Editing a nanobody against a Lachnoclostridium HEAT repeat protein

The target is a HEAT repeat domain-containing protein from Lachnoclostridium: MKVQRKEGLSMFGIGGSTEEKMQHLVRKKQWEKLRGKYLYSDANTRICLAKACGDSKSDESVNLLLAILEGNEEEVQIAALSALGKVGTDHVTSTLHLLLEKVPSENSKLRDAVLNSLNQIRNR

The starting nanobody, numbered sequentially and not by an antibody scheme, is: QVQLVESGGGLVQVGGSLRLSCVVSGSNFALSSVGWYRQAPGKRREMVADITMLDKIKYAGSVKGRFTISRDNAKKTSYLQMNNVKPEDTGVYYCRLPRGRDYWGQGTQVTVSS

Every structure and every effect on binding here is a computed estimate, presumably sensible but never measured.

What does M53F do to the starting design? M53, in the binder's CDR2, rests against target L69, E70 and L99. The variant is predicted to bind more weakly, so the starting design remains the current lead. No reliable pose emerges to show the new contacts, but a rigid ring may fit this spot less easily than flexible methionine.

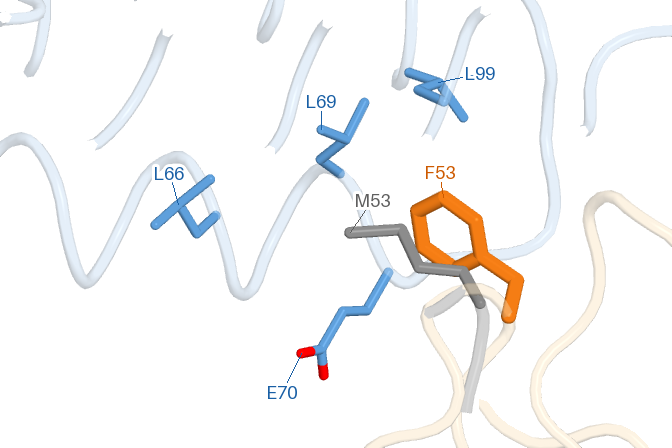
M53F near target L66, L69, E70 and L99, with the old side chain in gray, the new one in orange and target residues in blue. In every panel, a dashed line is a polar contact in that particular model; the text goes by what most predictions agree on, which may be fewer bonds.

What about L54G, next door? The binder's L54 lies against target L99. This is a large predicted loss, and leucine stays. The complex cannot be modelled with confidence, though glycine plausibly gives up a hydrophobic contact and may also loosen CDR2.

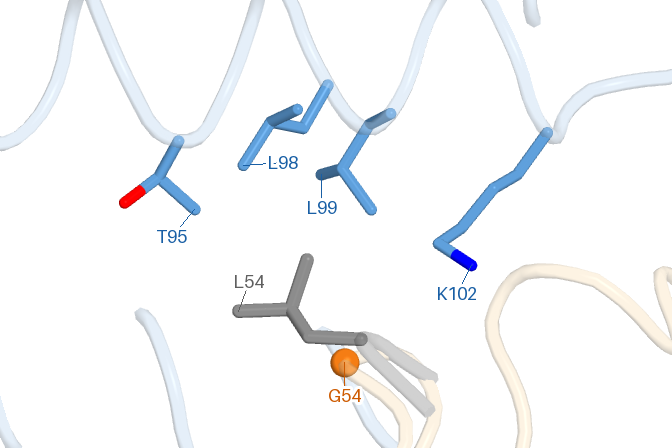
L54G with target T95, L98, L99 and K102.

How does N28T fare? In CDR1, N28 hydrogen-bonds to target Q77 and touches target L110. The variant is predicted to bind more tightly and becomes the current lead. Threonine keeps both contacts and adds one with target E74. Elsewhere, binder L31 reaches target V103, while target E70 gains packing from binder S33 and a hydrogen bond from the backbone of binder M53. A compact side chain offering both a hydroxyl and a methyl group may seat the loop better.

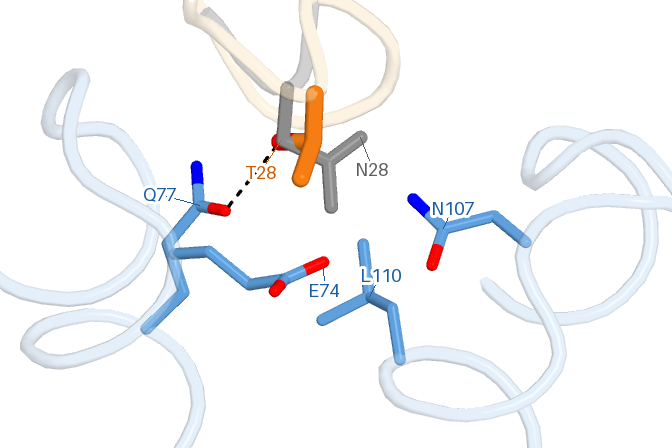
N28T among target E74, Q77, N107 and L110.

What happens with G100S? G100, in CDR3, only grazes target L39, Y40, S41 and R46. The edit is predicted to be harmful and is not kept in this round. Serine hydrogen-bonds to target R46 and rests against it, but CDR1 pays: S27 loses its bond to the backbone of target N72, L31 its contact with target V103, and S33 its packing against target E70. With the loop as it stands, the new bond may come at the cost of shifting the binder.

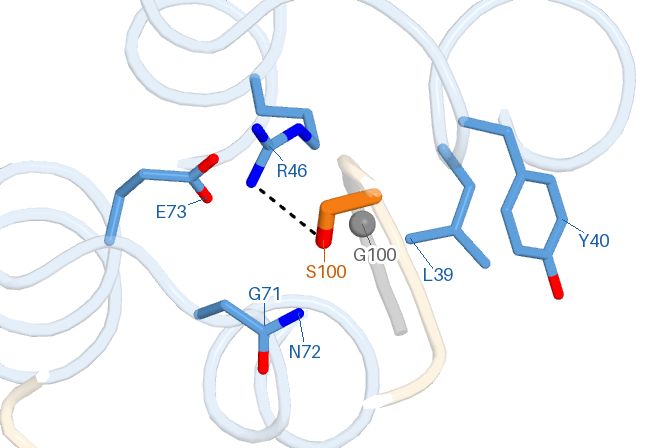
G100S with target L39, Y40, R46, G71, N72 and E73.

How does the current lead respond to L54Q? The leucine being replaced again touches target L99. Binding is predicted to be much weaker, and the edit is dropped. Glutamine leans on target L98 instead, and binder S32 loses a hydrogen bond to target N72. Since both glycine and a polar side chain of roughly leucine's size do badly, hydrophobic contact with target L99 probably matters here.

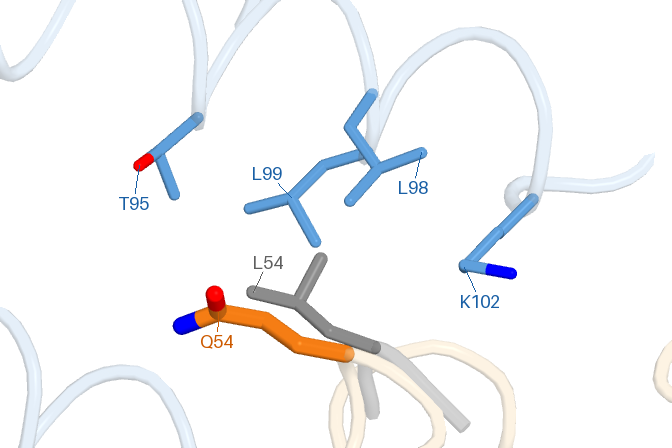
L54Q beside target T95, L98, L99 and K102.

What is the effect of R101G? Binder R101 hydrogen-bonds to target N72 through its backbone. The edit is predicted to be harmless but no real help, so the current lead stands. Glycine keeps the backbone bond and adds another to target E73, which suggests that the arginine side chain contributes little.

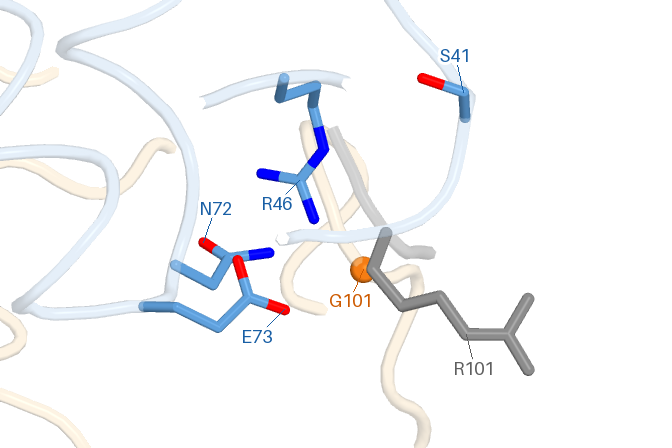
R101G with target S41, R46, N72 and E73.

What comes of T28Q+P98Q+G100F? Binder T28 touches target E74 and L110 and bonds to target Q77. In CDR3, P98 just brushes target Y40, while G100 skims target L39, Y40, S41 and R46. The round brings a large predicted loss, and none of it is kept. With no dependable pose, contacts cannot explain the result. Larger side chains might crowd the interface, or losing proline might reshape CDR3, but no single edit can be blamed.

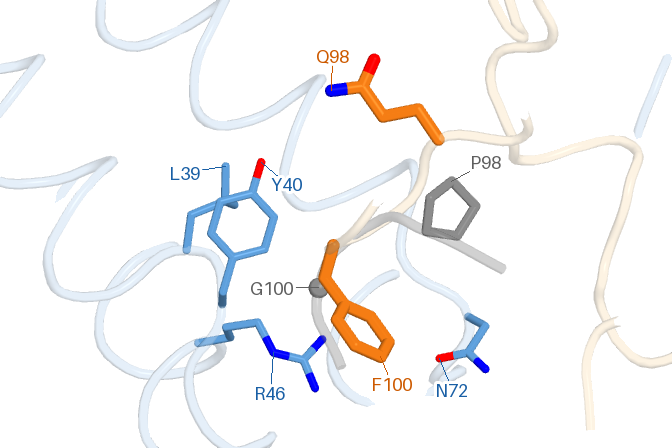
G100F and P98Q near target L39, Y40, R46 and N72.

What does S33N change? S33, in CDR1, both touches and hydrogen-bonds to target E70. The variant is predicted to bind more weakly, so serine stays. Asparagine makes the same kinds of contact, yet binder M53 loses its backbone bond to target E70 and binder L31 parts from target V103. The larger side chain may keep its partner only by nudging its neighbors away.

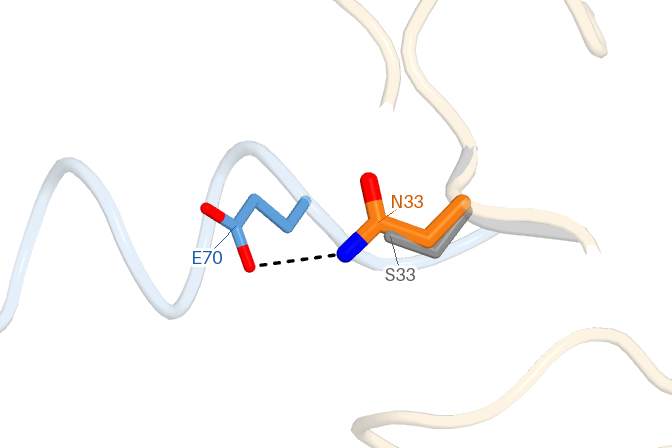
S33N next to target E70.

How does L31H+L97M+G100L turn out? Binder L31 sits among target L69, Q77, L99, V103 and L110. Binder L97 touches target N72 and bonds to it through its backbone, and binder G100 lies at the fringe of target L39, Y40, S41 and R46. The combination is predicted to be very harmful and is discarded. No trustworthy pose results. Putting polar histidine into a mostly hydrophobic pocket is a reasonable suspect, although this round does not separate it from the other edits.

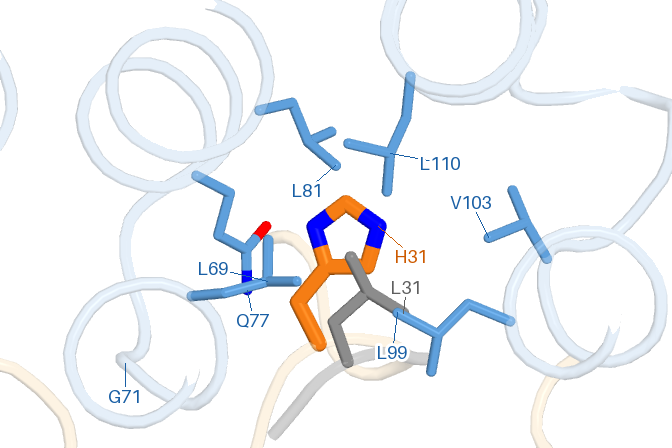
L31H, laid onto the earlier design's pose, with target L69, Q77, L81, L99, V103 and L110.

And T28S+L97D+Y103F? Binder T28 contacts target E74, Q77 and L110. Binder L97 and Y103 both rest on target N72, with L97 also bonding to it through its backbone and Y103 bonding to target E73. The predicted loss is large, leaving the current lead unchanged. Serine keeps only the bond to target Q77, aspartate touches and bonds to target N72, and phenylalanine finds no steady partner. Binder V2, S27 and S32 gain packing against target N72, but binder L31 leaves target L69, and binder S33 and M53 each lose an interaction with target E70. The binder seems to shift, and any of the edits could contribute.

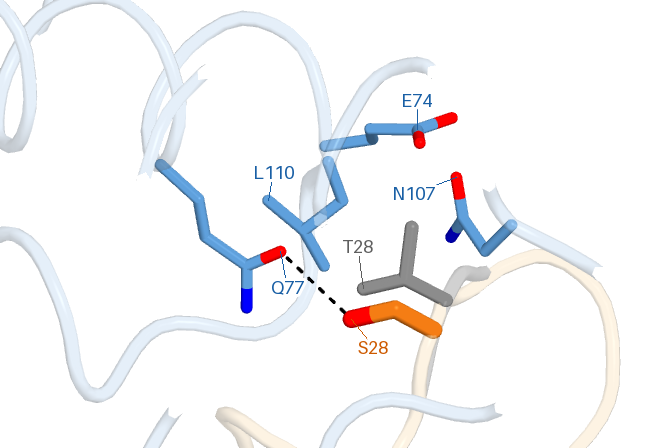
T28S with target E74, Q77, N107 and L110.

What follows from K56S+G100S+R101P? In the binder, K56 has no steady target contact, G100 only grazes target L39, Y40, S41 and R46, and R101 bonds to target N72 through its backbone. Together the edits are predicted to be helpful, and all pass into the current lead. S56 still has no steady partner. S100 touches target R46 and hydrogen-bonds to the backbone of target L39, while its own backbone bonds to target R46 and the backbone of target N72. P101 keeps the bond to target N72 and rests on target E73.

Nearby, binder P98 gains a backbone bond to target N72, and binder R99 moves its packing from target E70 to target Y40. The bonds from binder S27 to target N72 and from binder Y103 to target E73 disappear. G100S alone is a predicted loss, so its companions matter. Proline may stiffen CDR3 in a shape that suits serine, though a contribution from K56S cannot be excluded.

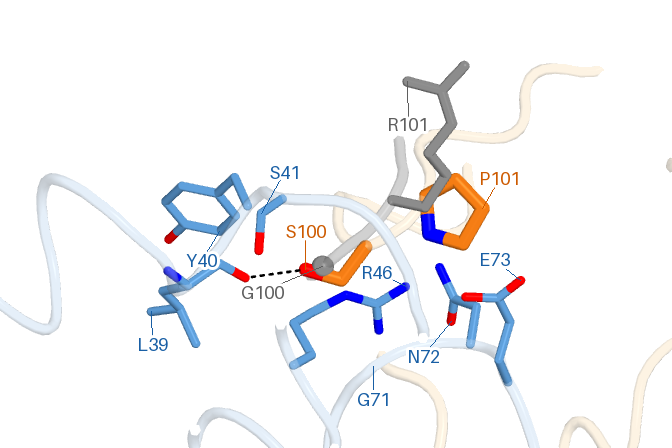
G100S and R101P with target L39, Y40, R46, N72 and E73.

Where does Y103L take the design? Binder Y103 now simply lies against target N72. The variant is predicted to bind far more weakly, so tyrosine is retained. Leucine makes no lasting contact, and binder S32, L97 and P98 all lose hydrogen bonds to target N72. New contacts from binder R99 to target A67 and G71, and from binder S100 to target N72, evidently do not compensate. Tyrosine's broad side chain may hold that target asparagine where the other residues can reach it.

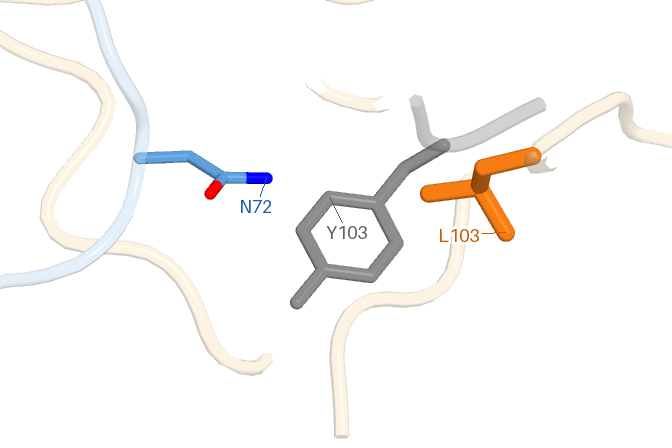
Y103L beside target N72.

What does L31F do? Binder L31 occupies the pocket formed by target L69, Q77, L99, V103 and L110. The result is a predicted gain, and the variant becomes the current lead. Phenylalanine keeps all those contacts and also reaches target V114, although binder A30 loses touch with target V103. The pocket appears to have room that a larger hydrophobic side chain can fill.

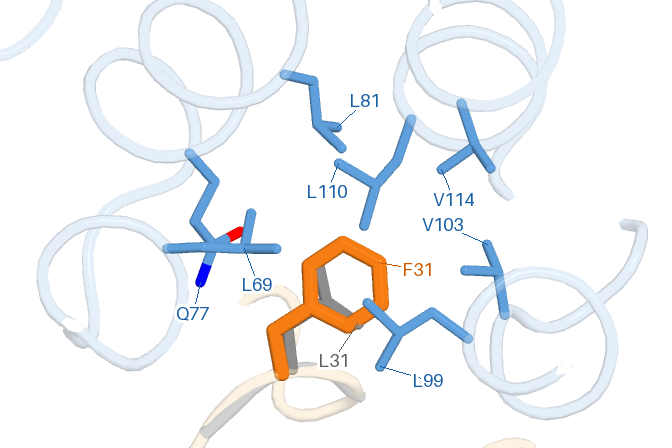
L31F among target L69, Q77, L81, L99, V103, L110 and V114.

How about R99G? Binder R99 leans on target Y40 and bonds to target N72 through its backbone. This variant is predicted to bind more tightly and takes over as the current lead. Glycine hardly meets target N72, and binder S100 loses its packing against target R46 and its bonds to the backbones of target L39 and N72. In CDR1, however, F31 and S32 form new hydrogen bonds to the backbone of target G71. Removing a long side chain from one loop may let another settle closer.

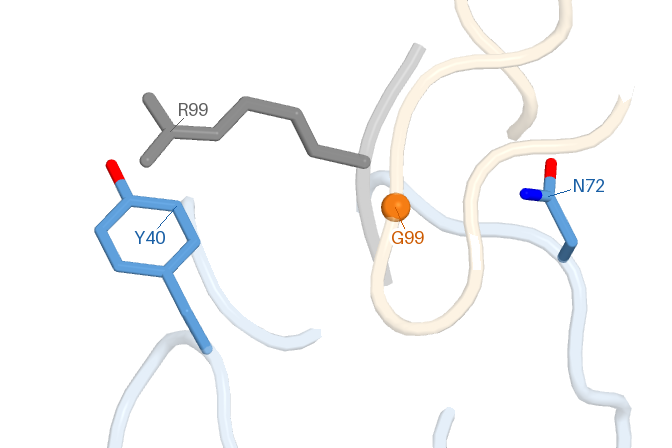
R99G with target Y40 and N72.

What difference does P101L make? In the current lead, P101 only brushes target N72 and E73. The edit is predicted to be harmful, and proline stays. Leucine scarcely reaches target N72. Binder S100 loses its bond to the backbone of target Y40 and now bonds to target R46 through its side chain instead of its backbone. Proline's value probably lies in shaping this version of the loop, since it makes so little contact itself.

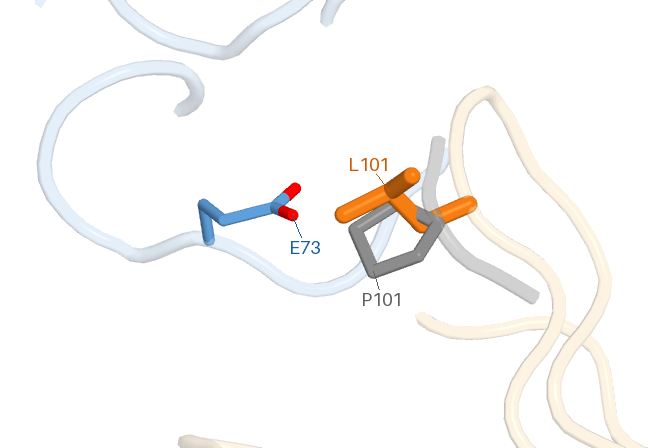
P101L near target E73.

What happens with F31A? Binder F31 contacts target L69, Q77, L99, V103, L110 and V114, and shares a backbone hydrogen bond with target G71. A large predicted loss follows, so phenylalanine is kept. Alanine is left with only a backbone bond to target Q77. Binder S32 loses bonds to target G71 and N72, and binder S33 its bond to target E70. Filling the pocket likely anchors the polar contacts around it, consistent with phenylalanine doing better than leucine and far better than alanine.

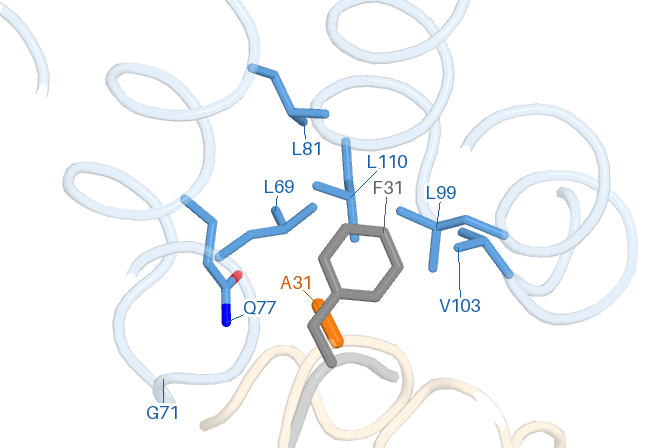
F31A with target L69, G71, Q77, L81, L99, V103 and L110.

Which design comes out best overall? It carries N28T+L31F+K56S+R99G+G100S+R101P, has a confidently modelled interface and is predicted to bind much more tightly than the start. Its sequence is: QVQLVESGGGLVQVGGSLRLSCVVSGSTFAFSSVGWYRQAPGKRREMVADITMLDSIKYAGSVKGRFTISRDNAKKTSYLQMNNVKPEDTGVYYCRLPGSPDYWGQGTQVTVSS

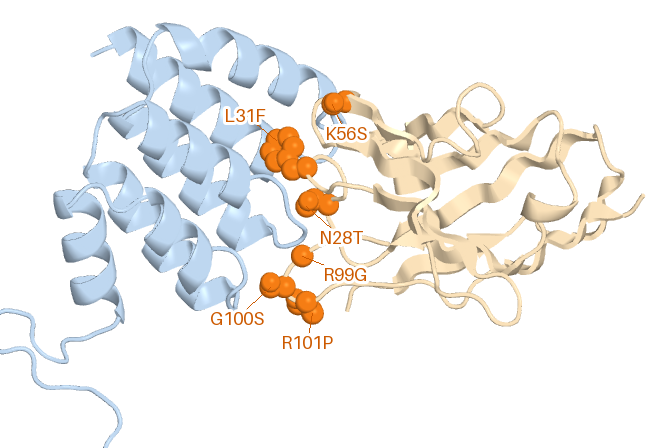
The whole final complex, with the target in pale blue, the binder in pale orange and the side chains that differ from the start as orange spheres.

So what does this target want from a binder? The predictions favor a large hydrophobic anchor at binder position 31, with phenylalanine the best of those tried, in the pocket lined by target L69, L99, V103, L110 and V114. Beside it, they favor flexible methionine at 53 and leucine at 54, both covering target L99. Small polar residues suit the rim: binder T28 for target Q77, S32 for target G71 and N72, and S33 for target E70. Binder D55 forms a salt bridge with target K102 and binder N73 bonds to that lysine's backbone, though no round tests either.

In CDR3, the predictions favor L97, P98 and Y103 gathered around target N72, with glycine at 99 and serine at 100 accompanied by proline at 101. They argue against shrinking the anchor at 31, putting glycine or glutamine at 54, adding bulk at 33 or 53, and placing leucine at 101 or 103. They also warn against judging an edit by its own new contacts, since a bond gained in one loop can cost contacts in another.